User: The target is a DUF2489 domain-containing protein from Gammaproteobacteria.

Target sequence: MDRIFTNESELKRYASKAIELAGSLLESDADYLENVLELNSIGNRLVGEVWETEFHVFGVIASDTDHLPTKRVRPLCSATMLEKSDDELREIISSYRTEVSDACRRILSKYQNV

Starting antibody Fv, numbered sequentially along each chain: VH: QVQLVESGGGLIQPGGSLRLSCAASGFNLRHNSMSWVRQAPGKGLEWVSVISDRGSTDYADSVKGRFTISRDNSKNTLYLQMNSLRAEDTAVYYCARTGLFTTSLLYWGQGTLVTVSS VL: QSALTQPPSASGSPGQSVTISCTGTSSDIGGYNYVSWYQQHPGKAPKLMIYEDSTRFSGVPDRFSGSKSGNTASLTVSGLQAEDEADYYCSSNIDNSYIIVFGGGTKLTVL

Computed backbone of the complex, before any changes:
Amino acid sequence: MDRIFTNESELKRYASKAIELAGSLLESDADYLENVLELNSIGNRLVGEVWETEFHVFGVIASDTDHLPTKRVRPLCSATMLEKSDDELREIISSYRTEVSDACRRILSKYQNV
Amino acid sequence: QVQLVESGGGLIQPGGSLRLSCAASGFNLRHNSMSWVRQAPGKGLEWVSVISDRGSTDYADSVKGRFTISRDNSKNTLYLQMNSLRAEDTAVYYCARTGLFTTSLLYWGQGTLVTVSS
Amino acid sequence: QSALTQPPSASGSPGQSVTISCTGTSSDIGGYNYVSWYQQHPGKAPKLMIYEDSTRFSGVPDRFSGSKSGNTASLTVSGLQAEDEADYYCSSNIDNSYIIVFGGGTKLTVL
């Protein structure tokens, strides 16, 4: 149940950012994981809990990748470790690409006209 | 790559029990909905069961009370426990990953044959 | 028996178009439920072609298209090629549930 329902300006701000990130994911692989993770965070703000919502897949990917080095940690990792983690990351992203695209289209539909 | 590999099929007599396994790789079962679908020889597809990302289950009426879907997230493996088997349960059994917002079956295993015959 | 009705067979010559129908009821196709289409070659697992009525799955050629009107969904295969010879199944969920119903299947022959 949504507990925060009176701040229209805050809702519009999160919705606008969600639209921007969803559009980026549909058009480009640039910063793909970062955009997915930010949509997970924004989704938790917009709908409270992402599971079984249009943000669900971003939560799945966040959970499946939480053991992989972030951009900040990468300079501390060996080349071998980074190669292995990047291969795993590519596999995870590839396996969810359809669901990510579907989620992005639903976000654009839901928030662009509300 | 997403890969689903079913195993555990074989020949069994009516009234017997069998457990099917579906080993998943390329994704984690933990946050995905999974289904079993079967196909009798020379026949069409029949949905059997689903387990949702949150662990809720449902079954086709033809198997309800006899079959149990489950998963072991630590082994990344889906199961179908089949009890009180009947001749009409003879089929190739497929596991599949379902889509989040639809009942679409996005990725399929290659199937395992269950033959129920006296 | 499946709840969705498909013609048992369909055929066309290379380069032509073929449309396979899938008819259900207001409880499945005619409700606010989504239709999917699967292709199955002999001895192989089915694979998803179309979902959410008209969206092509990743890697599916754009000569495959889906549509839905009322209680009837259609799969159209244009520019027929030999490898399109397969069985095709439609599916829908029932009453916004996780229960899936399939059509009986259509054997597509490329002449």

Every structure and binding outcome here comes from computation rather than experiment.

Would heavy Tyr107→Ser be worth keeping?

Advisor: No, predicted binding declines. The substitution trades an aromatic ring in CDR-H3 for a small polar side chain. Neither version docks reliably, so contacts cannot explain the decline.

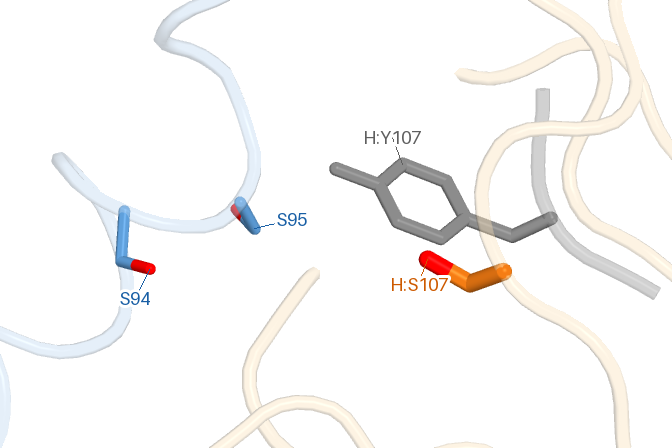
Heavy Tyr107→Ser beside target Ser94 and Ser95, with the old side chain gray, the new one orange and target residues blue. Each close-up shows one of several predicted models, with close polar atoms joined by dashes; the text follows the consensus of the predictions, so the two can differ.

User: How would binding shift with heavy Arg97→Tyr?

Advisor: It is expected to weaken. CDR-H3 gives up a positive charge, but with both poses uncertain, no lost partner can be identified.

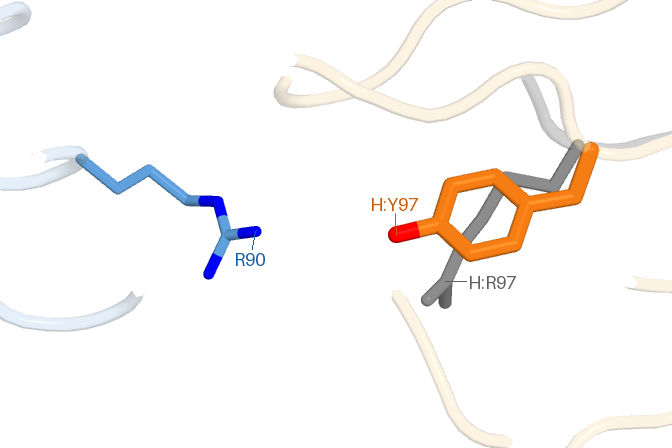
Heavy Arg97→Tyr near target Arg90, with the old binder superimposed on the new pose.

User: Does the light Tyr51→Arg mutant bind more tightly or more loosely than the starting design?

Advisor: More loosely, by prediction. A framework aromatic becomes a flexible, charged residue, and there is again no dependable pose to interpret.

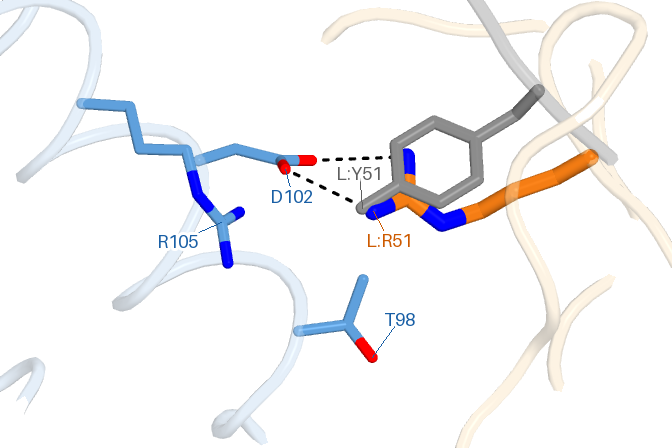
Light Tyr51→Arg with target Thr98, Asp102 and Arg105.

User: Is binding better after heavy Leu100→Gln together with light Tyr34→Glu?

Advisor: No, it is computed to be worse. CDR-H3 and CDR-L1 both become more polar, but the docking remains unresolved and neither substitution can be blamed alone. The starting design remains the template.

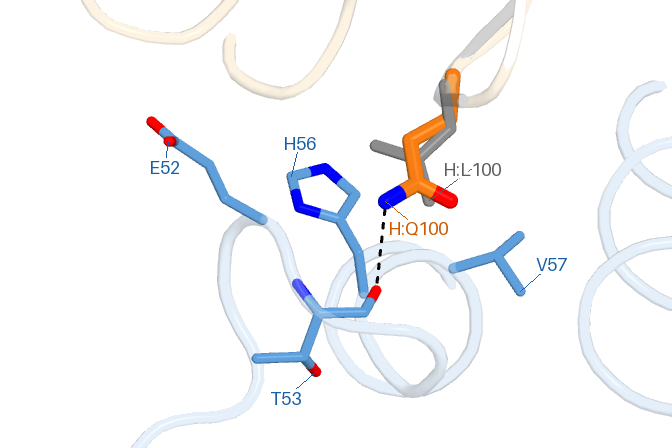
Heavy Leu100→Gln with target Glu52, Thr53, His56 and Val57.

User: If heavy Thr98→Val were adopted, would it be worth keeping?

Advisor: Yes, predicted binding improves greatly, and this mutant becomes the template. The antibody now takes a well-defined pose, although the valine makes no consistent contact with the target. Replacing a hydroxyl with a methyl preserves the branched shape while removing polarity, so the benefit may come indirectly, through how CDR-H3 settles.

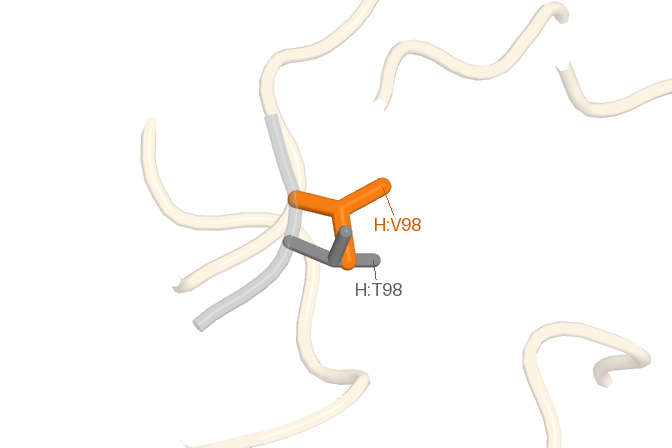
Heavy Thr98→Val, with no target residue near enough to draw.

User: How would binding shift with heavy Arg30→Lys plus heavy Arg97→Val?

Advisor: It is predicted to weaken sharply. In the template, heavy Arg30 in CDR-H1 hydrogen-bonds to target Ser63 and forms a salt bridge with target Asp64. Heavy Arg97 engages the target through a hydrogen bond to the Ser95 backbone, packing against Tyr96 and a salt bridge with Glu99. Lysine keeps the charge, whereas valine has neither charge nor reach. The mutant loses its reliable pose, though the two effects cannot be separated here.

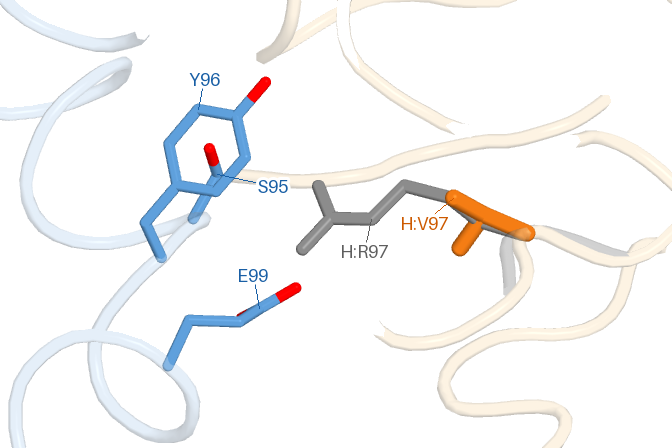
Heavy Arg97→Val, superimposed on the template's pose, with target Ser95, Tyr96 and Glu99.

User: Does light Phe57→Leu bind more tightly or more loosely than the template?

Advisor: More loosely, in the model. Either side chain at this CDR-L2 position rests against target Thr98. Elsewhere, the heavy Leu100 backbone gains a hydrogen bond to target Glu99, but heavy Phe101 leaves target Val57 and Ala103, and light Tyr51 loses its hydrogen bond to target Arg105. The flat ring may help position the wider interface.

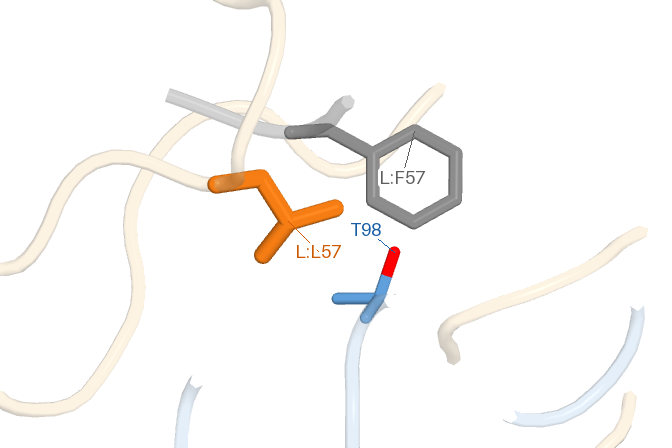
Light Phe57→Leu beside target Thr98.

User: Is binding better after heavy Arg97→Thr, or not?

Advisor: It is predicted to be far worse, and the pose becomes uncertain. Threonine is short and neutral, so it cannot replace the salt bridge to target Glu99 and probably misses target Ser95 and Tyr96 too. Alongside the tyrosine and valine mutants, this suggests that the position needs arginine's combination of length and charge.

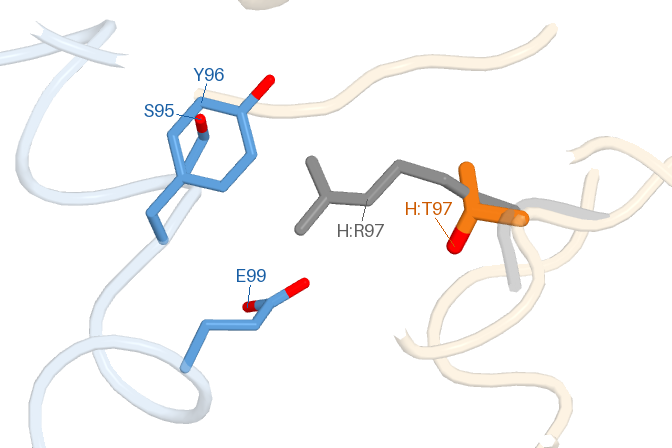
Heavy Arg97→Thr, superimposed on the template's pose, with target Ser95, Tyr96 and Glu99.

User: Would light Phe57→Thr be worth adopting?

Advisor: No, modelled binding declines. Threonine still touches target Thr98, and the heavy Leu100 backbone again bonds to target Glu99. Heavy Phe101 shifts across the target, from Val57, Glu99 and Asp102 to Glu52 and Thr53. Since both a hydrophobic and a polar replacement fall short, the ring's size or shape seems to matter.

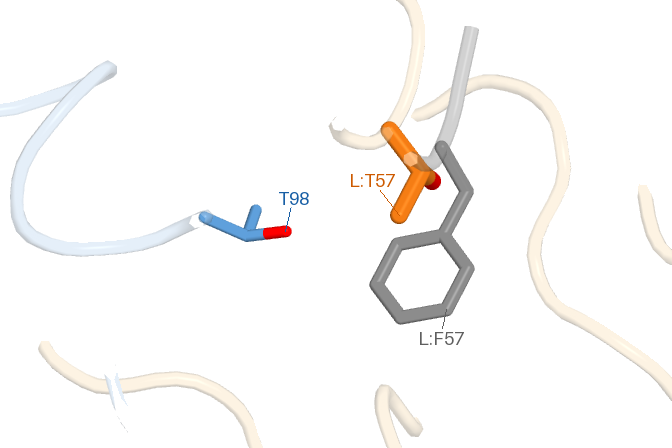
Light Phe57→Thr beside target Thr98.

User: How would binding shift if the antibody took on heavy Gly99→Met?

Advisor: It is expected to strengthen greatly, making this the new template. Glycine only grazes target Glu99, whereas methionine lies along Thr98, Glu99 and Asp102 of a target helix. Its flexible, nonpolar side chain plausibly fills empty space against their carbon atoms.

Other contacts rearrange too. Heavy His31 gains a backbone hydrogen bond with target His56, and heavy Asp53 meets target Glu52 and His56. Heavy Gly26 loses its backbone bond to target Ser95, and heavy Arg30 loses a hydrogen bond to target Ser63 and its salt bridge with target Asp64.

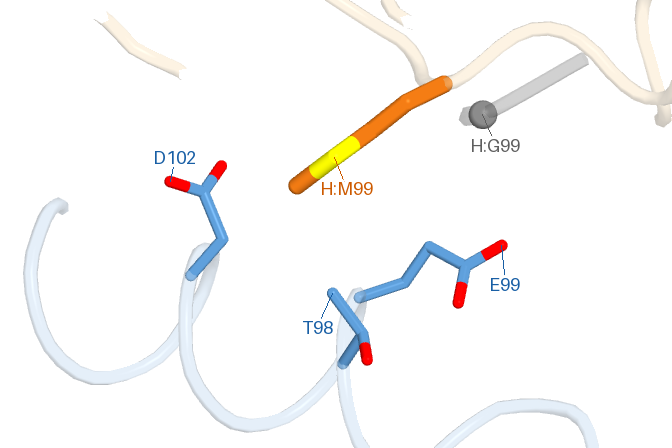
Heavy Gly99→Met with target Thr98, Glu99 and Asp102.

User: With light Tyr32→Ser and light Thr55→Glu, is binding tighter or looser?

Advisor: Tighter, by prediction, and both pass into the template. Light Thr55 in CDR-L2 only brushes target Arg105, while the longer, negative glutamate forms a salt bridge with it. Light position 32 in CDR-L1 has no lasting target contact before or after. The new charge pair is a plausible explanation, but no mutant isolates it.

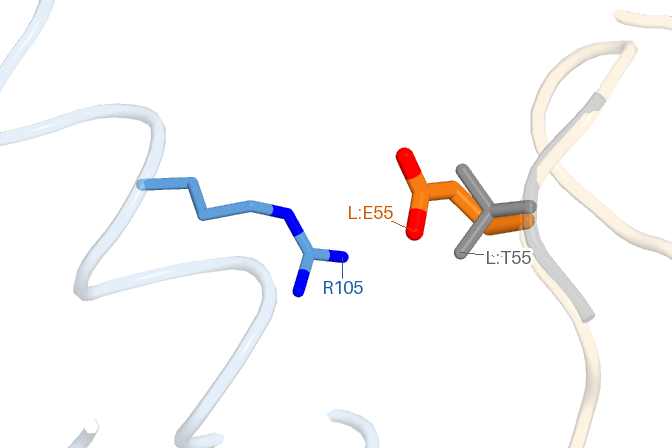
Light Thr55→Glu beside target Arg105.

User: Is binding better after heavy Phe101→Ile with light Ile100→Leu?

Advisor: No, it is computed to be much worse. The CDR-H3 phenylalanine spans target Thr53 and Glu54 in a loop and target Arg106 in a helix, while isoleucine scarcely reaches target Thr53. Heavy Asp53 also loses its packing against target Glu52 and His56, as does heavy Leu100 against target Glu52. Light position 100 in CDR-L3 makes no stable target contact in either form.

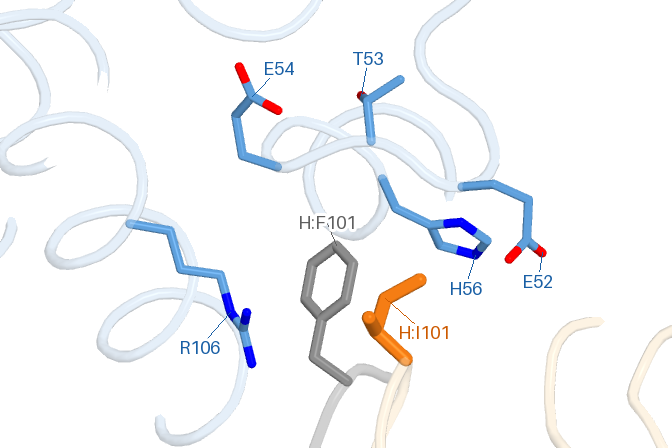
Heavy Phe101→Ile with target Glu52, Thr53, Glu54, His56 and Arg106.

User: Would heavy Asn32→Met be worth keeping?

Advisor: No, predicted binding falls steeply. This CDR-H1 asparagine hydrogen-bonds to target Tyr96. Methionine instead presses against target Val60 and Tyr96, while the heavy Gly26 backbone regains its bond to target Ser95 and heavy Leu106 meets target Thr98. The added contacts do not compensate, which suggests that this spot prefers a compact polar partner for the tyrosine.

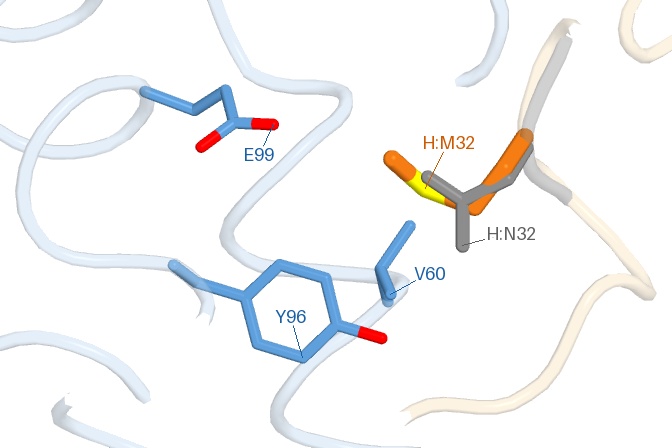
Heavy Asn32→Met with target Val60, Tyr96 and Glu99.

User: How would binding shift with heavy Phe101→Ile alone?

Advisor: It is expected to weaken. Isoleucine keeps contact with target Arg106 but not target Thr53 or Glu54, and heavy Asp53 parts from target Glu52. The branched side chain appears too short to bridge loop and helix. The decline is smaller than in the double mutant, so light Ile100→Leu probably adds harm there indirectly.

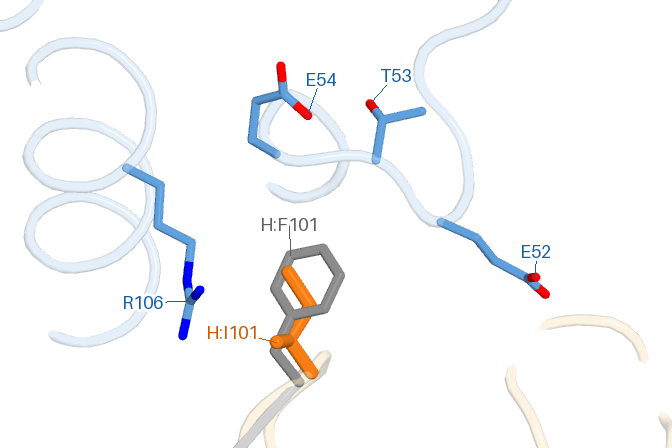
Heavy Phe101→Ile with target Glu52, Thr53, Glu54 and Arg106.

User: Which design comes out best, and what does this target want?

Advisor: The best carries heavy Thr98→Val and Gly99→Met with light Tyr32→Ser and Thr55→Glu. It has a confidently modelled interface and is predicted to bind far better than the start.

Final sequence: VH: QVQLVESGGGLIQPGGSLRLSCAASGFNLRHNSMSWVRQAPGKGLEWVSVISDRGSTDYADSVKGRFTISRDNSKNTLYLQMNSLRAEDTAVYYCARVMLFTTSLLYWGQGTLVTVSS VL: QSALTQPPSASGSPGQSVTISCTGTSSDIGGSNYVSWYQQHPGKAPKLMIYEDSERFSGVPDRFSGSKSGNTASLTVSGLQAEDEADYYCSSNIDNSYIIVFGGGTKLTVL

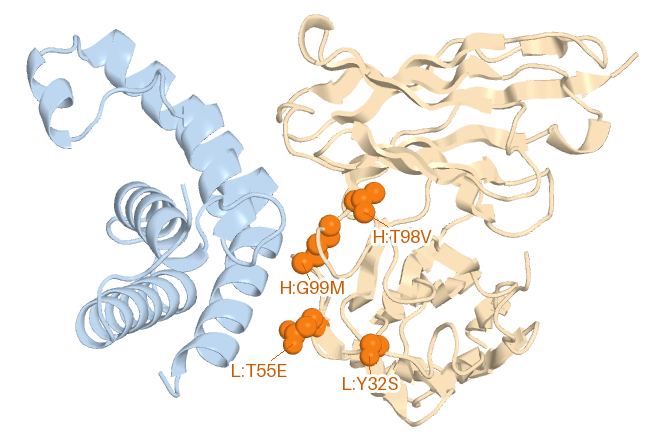
The whole final complex, with the target pale blue, the binder pale orange and side chains that differ from the start as orange spheres.

The predictions favor an interface built around CDR-H3: heavy Arg97 pairing with target Glu99, heavy Met99 lying along the helix, and aromatic heavy Phe101 bridging target Thr53, Glu54 and Arg106. Heavy Val98 appears to support them indirectly. In CDR-H1, they favor small, polar heavy Asn32 opposite target Tyr96, and heavy Arg30 pairs with target Asp64 again in the final model.

On the light chain, the favored design sets the rings of Tyr51 and Phe57 against target Thr98, with acidic light Glu55 and Glu52 facing target Arg105 and Arg106, respectively. The predictions argue against removing the charge at heavy 97, shrinking the aromatics at heavy 101 and light 57, or trading the hydrogen bond at heavy 32 for hydrophobic bulk.